The target is the bacterial small ribosomal subunit protein bS6.

Target sequence: MRVYELVLVLKTSLSETNRKKLLETIKGFLPDFKIVKEEEWGQKPLAYSITREIAGYYLNWVFELKGELPKDFEKKLITNDNILRHLLLKKK

Starting minibinder sequence: QRNYEILFRQADRAARKYGMDVRRLRERITSLVRALDAAAESGDEDGYTEALGKLVNDFPGGKSLRIEEDENGIPYLEVLPR

Predicted starting complex, target first:
Amino acid sequence: MRVYELVLVLKTSLSETNRKKLLETIKGFLPDFKIVKEEEWGQKPLAYSITREIAGYYLNWVFELKGELPKDFEKKLITNDNILRHLLLKKK
Amino acid sequence: QRNYEILFRQADRAARKYGMDVRRLRERITSLVRALDAAAESGDEDGYTEALGKLVNDFPGGKSLRIEEDENGIPYLEVLPR
């Protein structure tokens, strides 16, 4: 069992509905996972602007995987225009 | 308890690439990682959340980050393209 912590920083221009759709899309990238913790930290000013964005919407997950993290998981995050940045921490 | 040498090299590389003060960047990353580790050891959930958010927000160039351990259990920071 592997445990990861993920911080997502999303565009603030996303509606709540589209943000929820994006989060479900991201969950679909992970096989057989279990959310241990899911928190919304909300909108925060960015210390460094990203593509002219001056704020981001912060979200934090802790999740467990039975298997390996898909090798393309982070690539899928990085290539999504609505995800400004992320931090992935392997806890276990 | 984390081995910070690898983190310092990655911070130095990032500072040079983005024109930042190397000493300031190393000090900032070290402080945040220490705060993260201390909060985890003491069960300080609010402190942990604050340190984690600052780590992801304050890294220059708006880059995504991965923190993992190598084969020998030594932690490292990988700076990913945006």
């Amino acid at each position: 069992m592997r445990v990861y912590e993920l911080v997502l920083v999303l565009k603030t221009s996303l509606s709540e509905t589209n943000r929820k759709k994006l989060l479900e899309t991201i969950k679909g990238f992970l096989p057989d996972f279990k959310i241990v913790k899911e928190e919304e930290w909300g909108q925060k000013p960015l210390a460094y602007s990203i593509t002219r964005e001056i704020a981001g919407y912060y979200l934090n997950w802790v999740f467990e995987l039975k298997g390996e993290l898909p090798k393309d998981f982070e690539k899928k995050l990085i290539t999504n225009d609505n995800i400004l940045r992320h931090l992935l921490l392997k806890k276990k | 308890q984390r081995n910070y040498e690898i983190l310092f090299r990655q911070a130095d590389r990032a500072a040079r690439k983005y024109g930042m003060d190397v000493r300031r960047l190393r000090e900032r990353i070290t402080s945040l990682v220490r705060a993260l580790d201390a909060a985890a050891e003491s069960g300080d959930e609010d402190g942990y959340t604050e340190a984690l958010g600052k780590l992801v927000n304050d890294f220059p160039g708006g880059k995504s980050l991965r923190i993992e351990e190598d084969e020998n259990g030594i932690p490292y920071l990988e700076v990913l393209p945006r």

All structures and binding changes here were computed predictions, not lab measurements.

The first mutant changed the binder's Lys63 to Thr, at a loop position that only grazed target Arg85. The predicted outcome was a more stable complex, and this mutant became the incumbent, the design on which further mutations were made. Threonine also only grazed Arg85, so the contacts did not explain the gain.

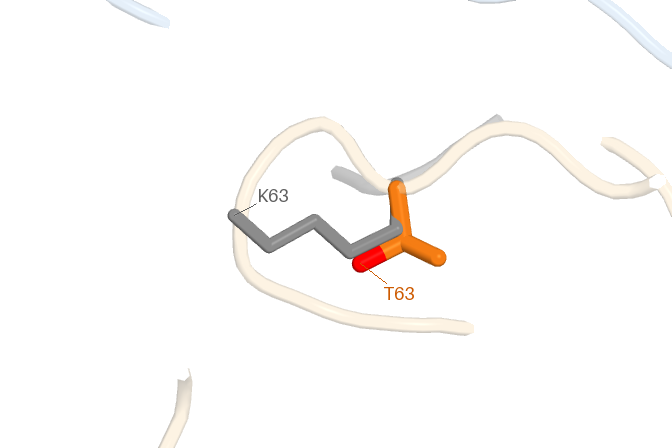
Lys63 to Thr, with the old side chain gray and the new one orange; target residues, blue in these close-ups, are too distant to appear here. Throughout, dashed lines are the polar contacts of just the one model drawn; the description keeps to bonds found in a majority of the models.

Next came Leu65 to Ile in the binder's first strand, where leucine made backbone hydrogen bonds with target His86 and Leu88 and rested against Leu87. What this gave was a decline in predicted binding, so leucine stayed. Isoleucine kept those contacts, but binder Val56 lost its packing with target His86, as did binder Glu68 with target Lys90. Branching close to the backbone may have nudged the surrounding interface.

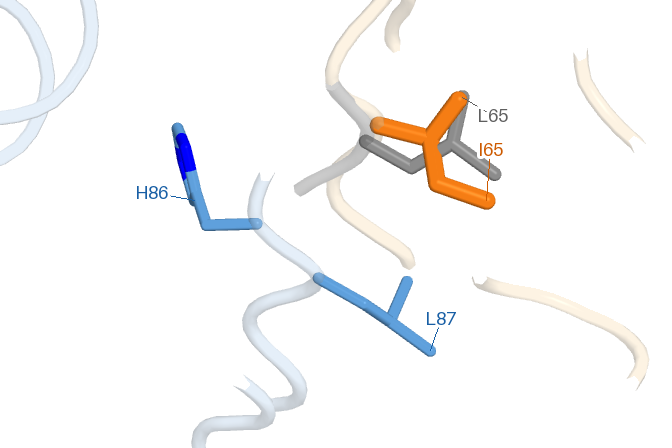
Leu65 to Ile beside target His86 and Leu87.

Leu52 to His was paired with Ser64 to Thr. Leu52, in the binder's third helix, lay against target Glu5, Val7, Trp41 and Leu87, while strand residue Ser64 hydrogen-bonded to target His86. The modelled hold on the target became far looser, and both were dropped. No reliable pose emerged. A polar histidine may have suited that largely greasy patch poorly, though neither mutation was tested alone.

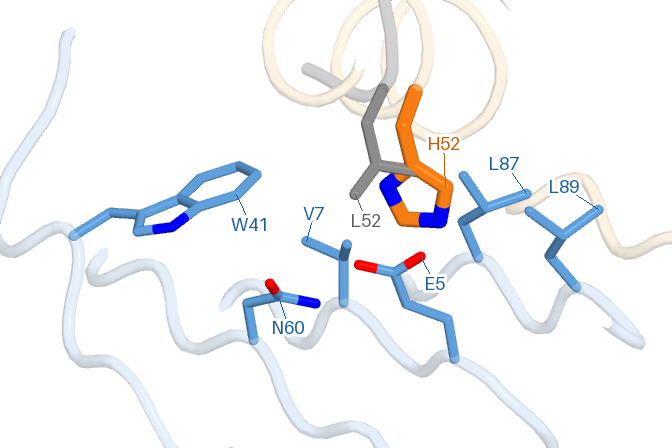
Leu52 to His, laid onto the earlier design's pose, among target Glu5, Val7, Trp41 and Leu87.

Another mutant combined Leu36 to Met, Pro60 to Gln and Arg66 to Phe. Leu36, in the second helix, brushed target Leu89, loop residue Pro60 leaned on target Tyr48, and strand residue Arg66 formed a salt bridge with target Glu74. For predicted binding, the set was very harmful and was discarded. The binder could not be placed with confidence, although losing a charge pair and a rigid proline were plausible costs.

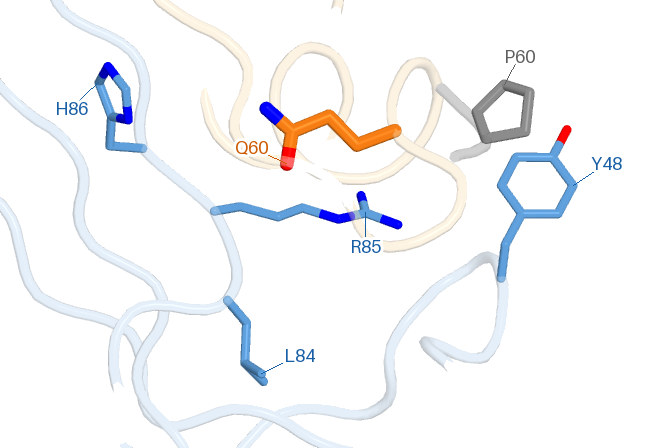
Pro60 to Gln near target Tyr48, Leu84, Arg85 and His86.

Val56 to Ile, Leu65 to Ile and Arg82 to Gln came together. Val56, in the third helix, nestled among target Val7, Tyr58, Arg85, His86 and Leu87. Leu65 paired with the target's strand, and terminal Arg82 hydrogen-bonded to the target backbone at Ile78, Asn80 and Ile83. When these entered the incumbent, computed binding was greatly weakened, and none was kept. With no trustworthy pose, the cause remained unclear.

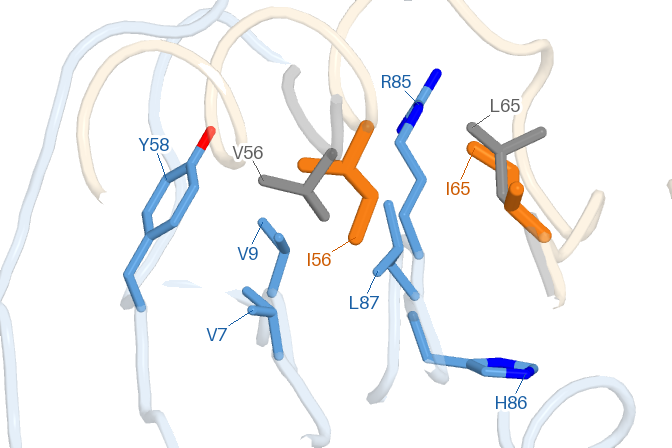
Val56 to Ile and Leu65 to Ile with target Val7, Tyr58, His86 and Leu87.

The next mutant carried Tyr48 to Arg and Gly53 to Ile in the third helix, plus Asp58 to Ala in the following loop. Binder Tyr48 hydrogen-bonded to target Glu5 and Lys91, Gly53 scarcely reached target Trp41, and Asp58 skimmed target Ala47, Tyr48 and Arg85. The outcome was a large predicted stabilization and a new incumbent. Arg48 formed a salt bridge with target Glu5. It also sat near the like charge of target Lys37, but that lysine gained a partner in binder Glu45. Ile53 packed against target Trp41, Lys44 and Tyr58, while Ala58 made little contact. Charge pairing and added hydrophobic burial may both have helped, though no mutation could be credited alone.

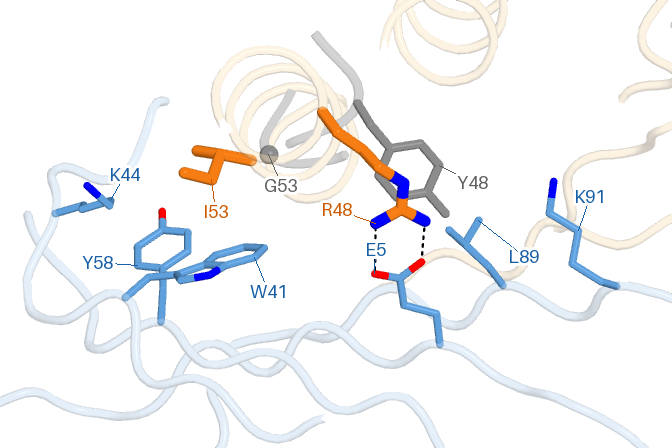
Tyr48 to Arg and Gly53 to Ile with target Glu5, Trp41, Lys44 and Tyr58.

Gln10 to Ser was then tried with Leu65 to Ile. Gln10, in the first helix, had no lasting target contact, and Leu65 retained its backbone bonds but no longer packed against target Leu87. The pair brought an improvement in predicted binding and was carried forward. Ser10 stayed off the interface, while Ile65 restored the Leu87 contact. Isoleucine had fared worse earlier, so either its value depended on the surrounding design or the serine helped indirectly.

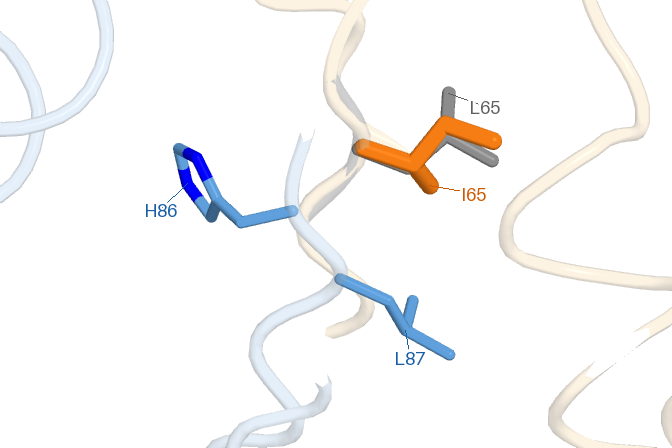
Leu65 to Ile next to target His86 and Leu87.

Glu78 to His altered a residue in the binder's second strand with no consistent target partner. The modelled hold was neither appreciably tighter nor looser, and the incumbent stood. Histidine found no partner either, which probably explained the indifference, although binder Ile67 lost its packing with target Leu87.

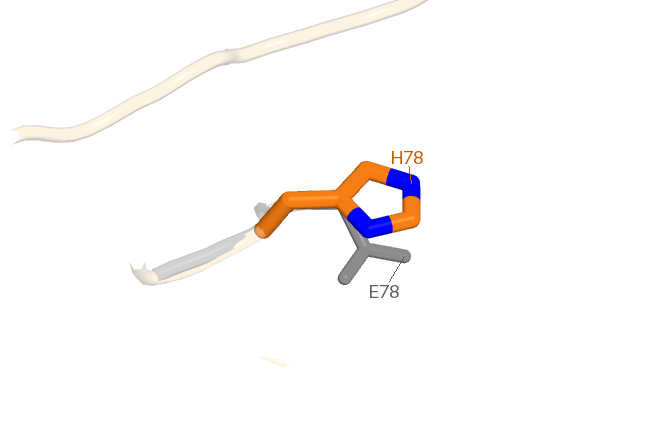
Glu78 to His, with no target residue near enough to draw.

Arg48 to Tyr, Asn57 to Gln and Gly62 to Glu followed. Arg48 paired with target Glu5, helix residue Asn57 hydrogen-bonded to target Tyr58 and the Ala47 backbone, and loop residue Gly62 lightly touched target Ile50, Leu84 and Arg85. For expected binding, the combination was highly damaging and was rejected. Tyr48 regained its old hydrogen bonds in place of the salt bridge, Gln57 moved its backbone contact to target Pro45, and Glu62 made only glancing contacts. The lost charge pair may have mattered, as may the loss of glycine's flexibility.

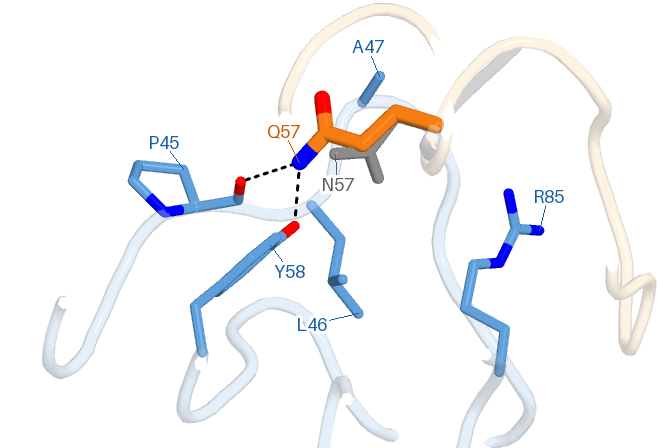
Asn57 to Gln with target Pro45, Ala47 and Tyr58.

Glu71 to Lys reversed a charge in a binder loop that just reached target Lys92. When it was introduced, predicted binding was left essentially unchanged, and the incumbent remained. The lysine made no persistent contact, suggesting that this fringe position contributed little.

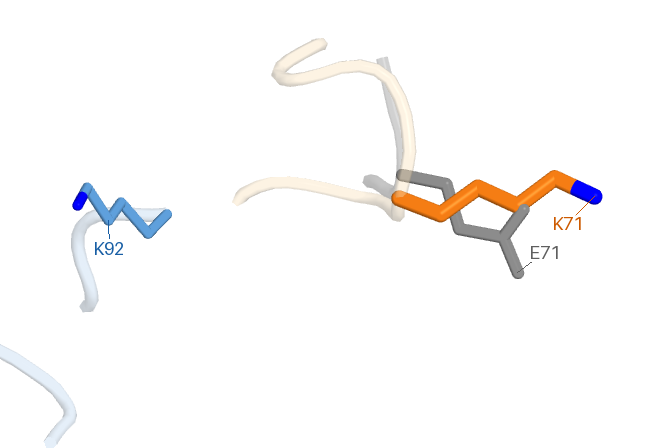
Glu71 to Lys near target Lys92.

Val56 to Ile was next combined with Ile65 to Leu. Val56 now sat among target Val7, Val9, Tyr58, His86 and Leu87, and Ile65 also touched Leu87. The computed outcome was a less stable complex, so neither was retained. Leu65 matched isoleucine's contacts, but Ile56 lost target Val7, Val9 and Tyr58 while picking up packing with Arg85. The pocket may have been too snug for an extra carbon.

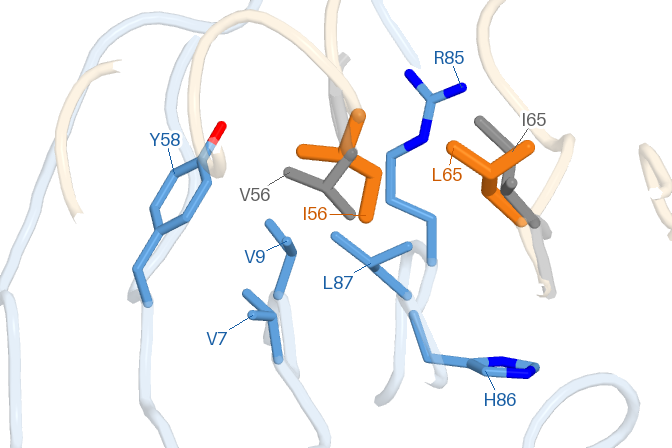
Val56 to Ile and Ile65 to Leu with target Val7, Val9, Tyr58 and Leu87.

Val56 to Gln changed that same pocket-filling valine on its own. The result was a drop in predicted binding, and valine stayed. Glutamine hydrogen-bonded to the target's His86 backbone but gave up the packing with Val7, Val9, Tyr58 and Leu87. Binder Asn57 also lost its hydrogen bonds, and Pro60 came away from target Tyr48. A new polar bond apparently could not repay the lost hydrophobic fit.

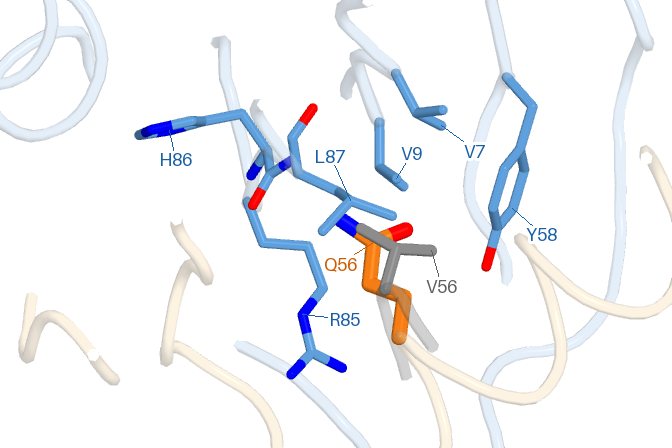
Val56 to Gln with target Val7, Val9, Tyr58, Arg85 and His86.

Leu25 to Thr, in the second helix, came with Ile74 to Asn, in the second strand. Neither original residue had a regular target contact. The modelled hold grew tighter, and this mutant became the incumbent. Both replacements stayed off the interface, while binder Thr63 gained a hydrogen bond to target Arg85 and binder Leu80 packed against target Ile78. Those contacts had also appeared in the previous two mutants, so they could not by themselves explain the gain.

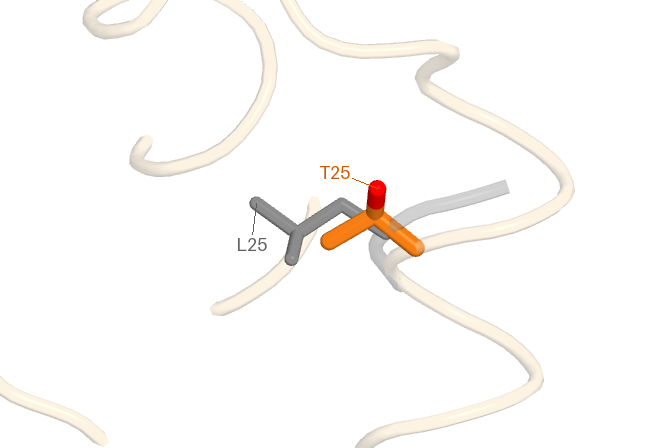
Leu25 to Thr, with no target residue within drawing range.

Arg48 to Gly, Asp70 to Pro and Leu80 to Val were made together. Arg48 held the salt bridge to target Glu5, while on the binder's strands Asp70 grazed target Lys92 and Leu80 lay against target Glu74 and Ile78. For predicted binding, the trio was severely harmful and was set aside. Gly48 lost touch with the target, Pro70 still grazed Lys92, and Val80 reached only Ile78. Binder Glu69 also lost its contacts with target Lys91 and Lys92. Shorter side chains could have been responsible, as could placing glycine in a helix and proline in a strand.

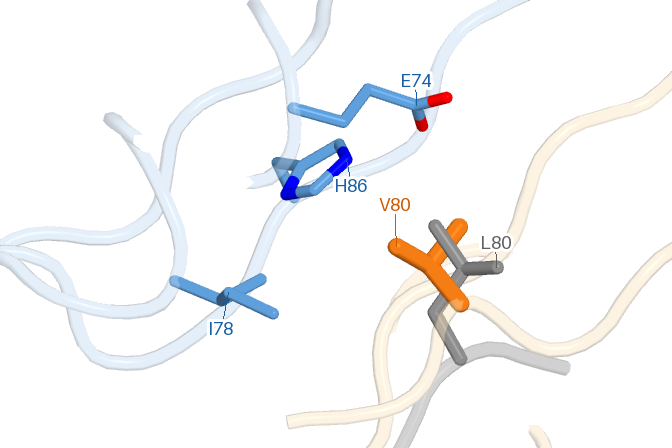
Leu80 to Val with target Glu74, Ile78 and His86.

Another mutant joined Pro60 to Asp, Ile65 to Asp and Asn72 to Phe. Pro60 rested on target Tyr48, Ile65 paired with the target's strand, and loop residue Asn72 brushed target Lys92. With these in the incumbent, computed binding was sharply weakened, and they were not kept. The pose shifted, Asp60 formed a salt bridge with target Arg85, and Phe72 had no stable contact. Asp65 lost both the backbone pairing and the Leu87 packing. Aspartate is charged and a poor strand former, making position 65 a likely but unproven culprit.

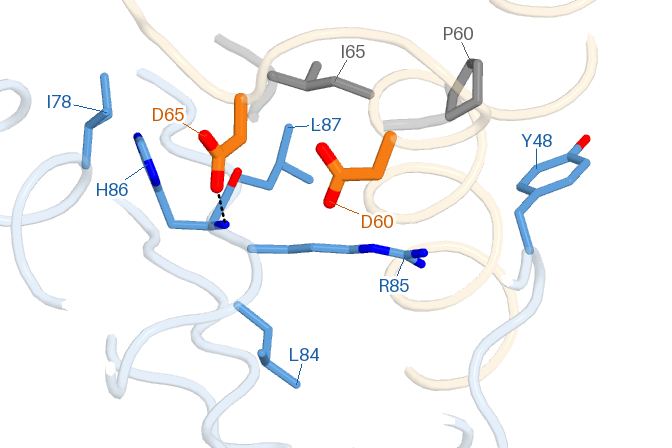
Ile65 to Asp and Pro60 to Asp with target Tyr48, Arg85, His86 and Leu87.

Leu52 to Ala was tried alongside Glu68 to His. Leu52, in the binder's third helix, lay against target Trp41, and Glu68, in the first strand, packed against target Lys90 and formed a salt bridge with it. The predicted outcome was a destabilized complex, and the incumbent stood. Ala52 still touched target Trp41, but His68 had no lasting partner. Binder Val56 lost its packing with target Val7, and binder Arg66 came away from target Lys90. Elsewhere, binder Leu36 gained packing with target Leu89, and binder Arg48 drew near the like charge of target Lys91. The lost salt bridge and the smaller side chain at 52 may both have contributed, but neither mutation was tested alone.

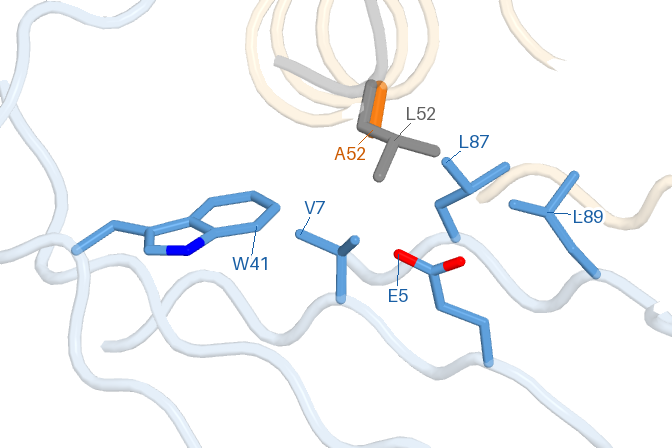
Leu52 to Ala with target Glu5, Val7, Trp41, Leu87 and Leu89.

The best design overall therefore carried Gln10 to Ser, Leu25 to Thr, Tyr48 to Arg, Gly53 to Ile, Asp58 to Ala, Lys63 to Thr, Leu65 to Ile and Ile74 to Asn. It was predicted to bind far better than the start, with a confidently modelled interface.

Final sequence: QRNYEILFRSADRAARKYGMDVRRTRERITSLVRALDAAAESGDEDGRTEALIKLVNAFPGGTSIRIEEDENGNPYLEVLPR

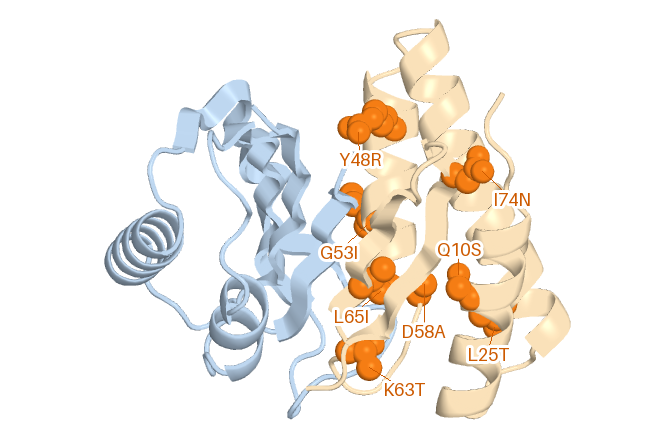
The whole final complex, with the target pale blue, the binder pale orange and side chains that differ from the start as orange spheres.

Against this target, the predictions favored a binder that paired a strand with target His86, Leu88 and Lys90 and laid a helix across the neighbouring sheet. On the strand, that meant hydrophobic residues at 65 and 67 covering target Leu87 and Leu89, with Ser64 bonding to target His86 and Arg66 and Glu68 meeting target Glu74 and Lys90. On the helix, it meant a compact valine at 56, larger hydrophobic residues at 52 and 53 over target Trp41, a hydrogen-bonding Asn57, and Arg48 and Glu45 opposite target Glu5 and Lys37. Binder Pro60, Leu80 and Arg82 secured the edges.

The changes to avoid, mostly inferred from combined mutations, were polar residues at 52, 56 or 65, extra bulk at 56, smaller side chains at 52 or 80, and loss of Arg48 or Pro60.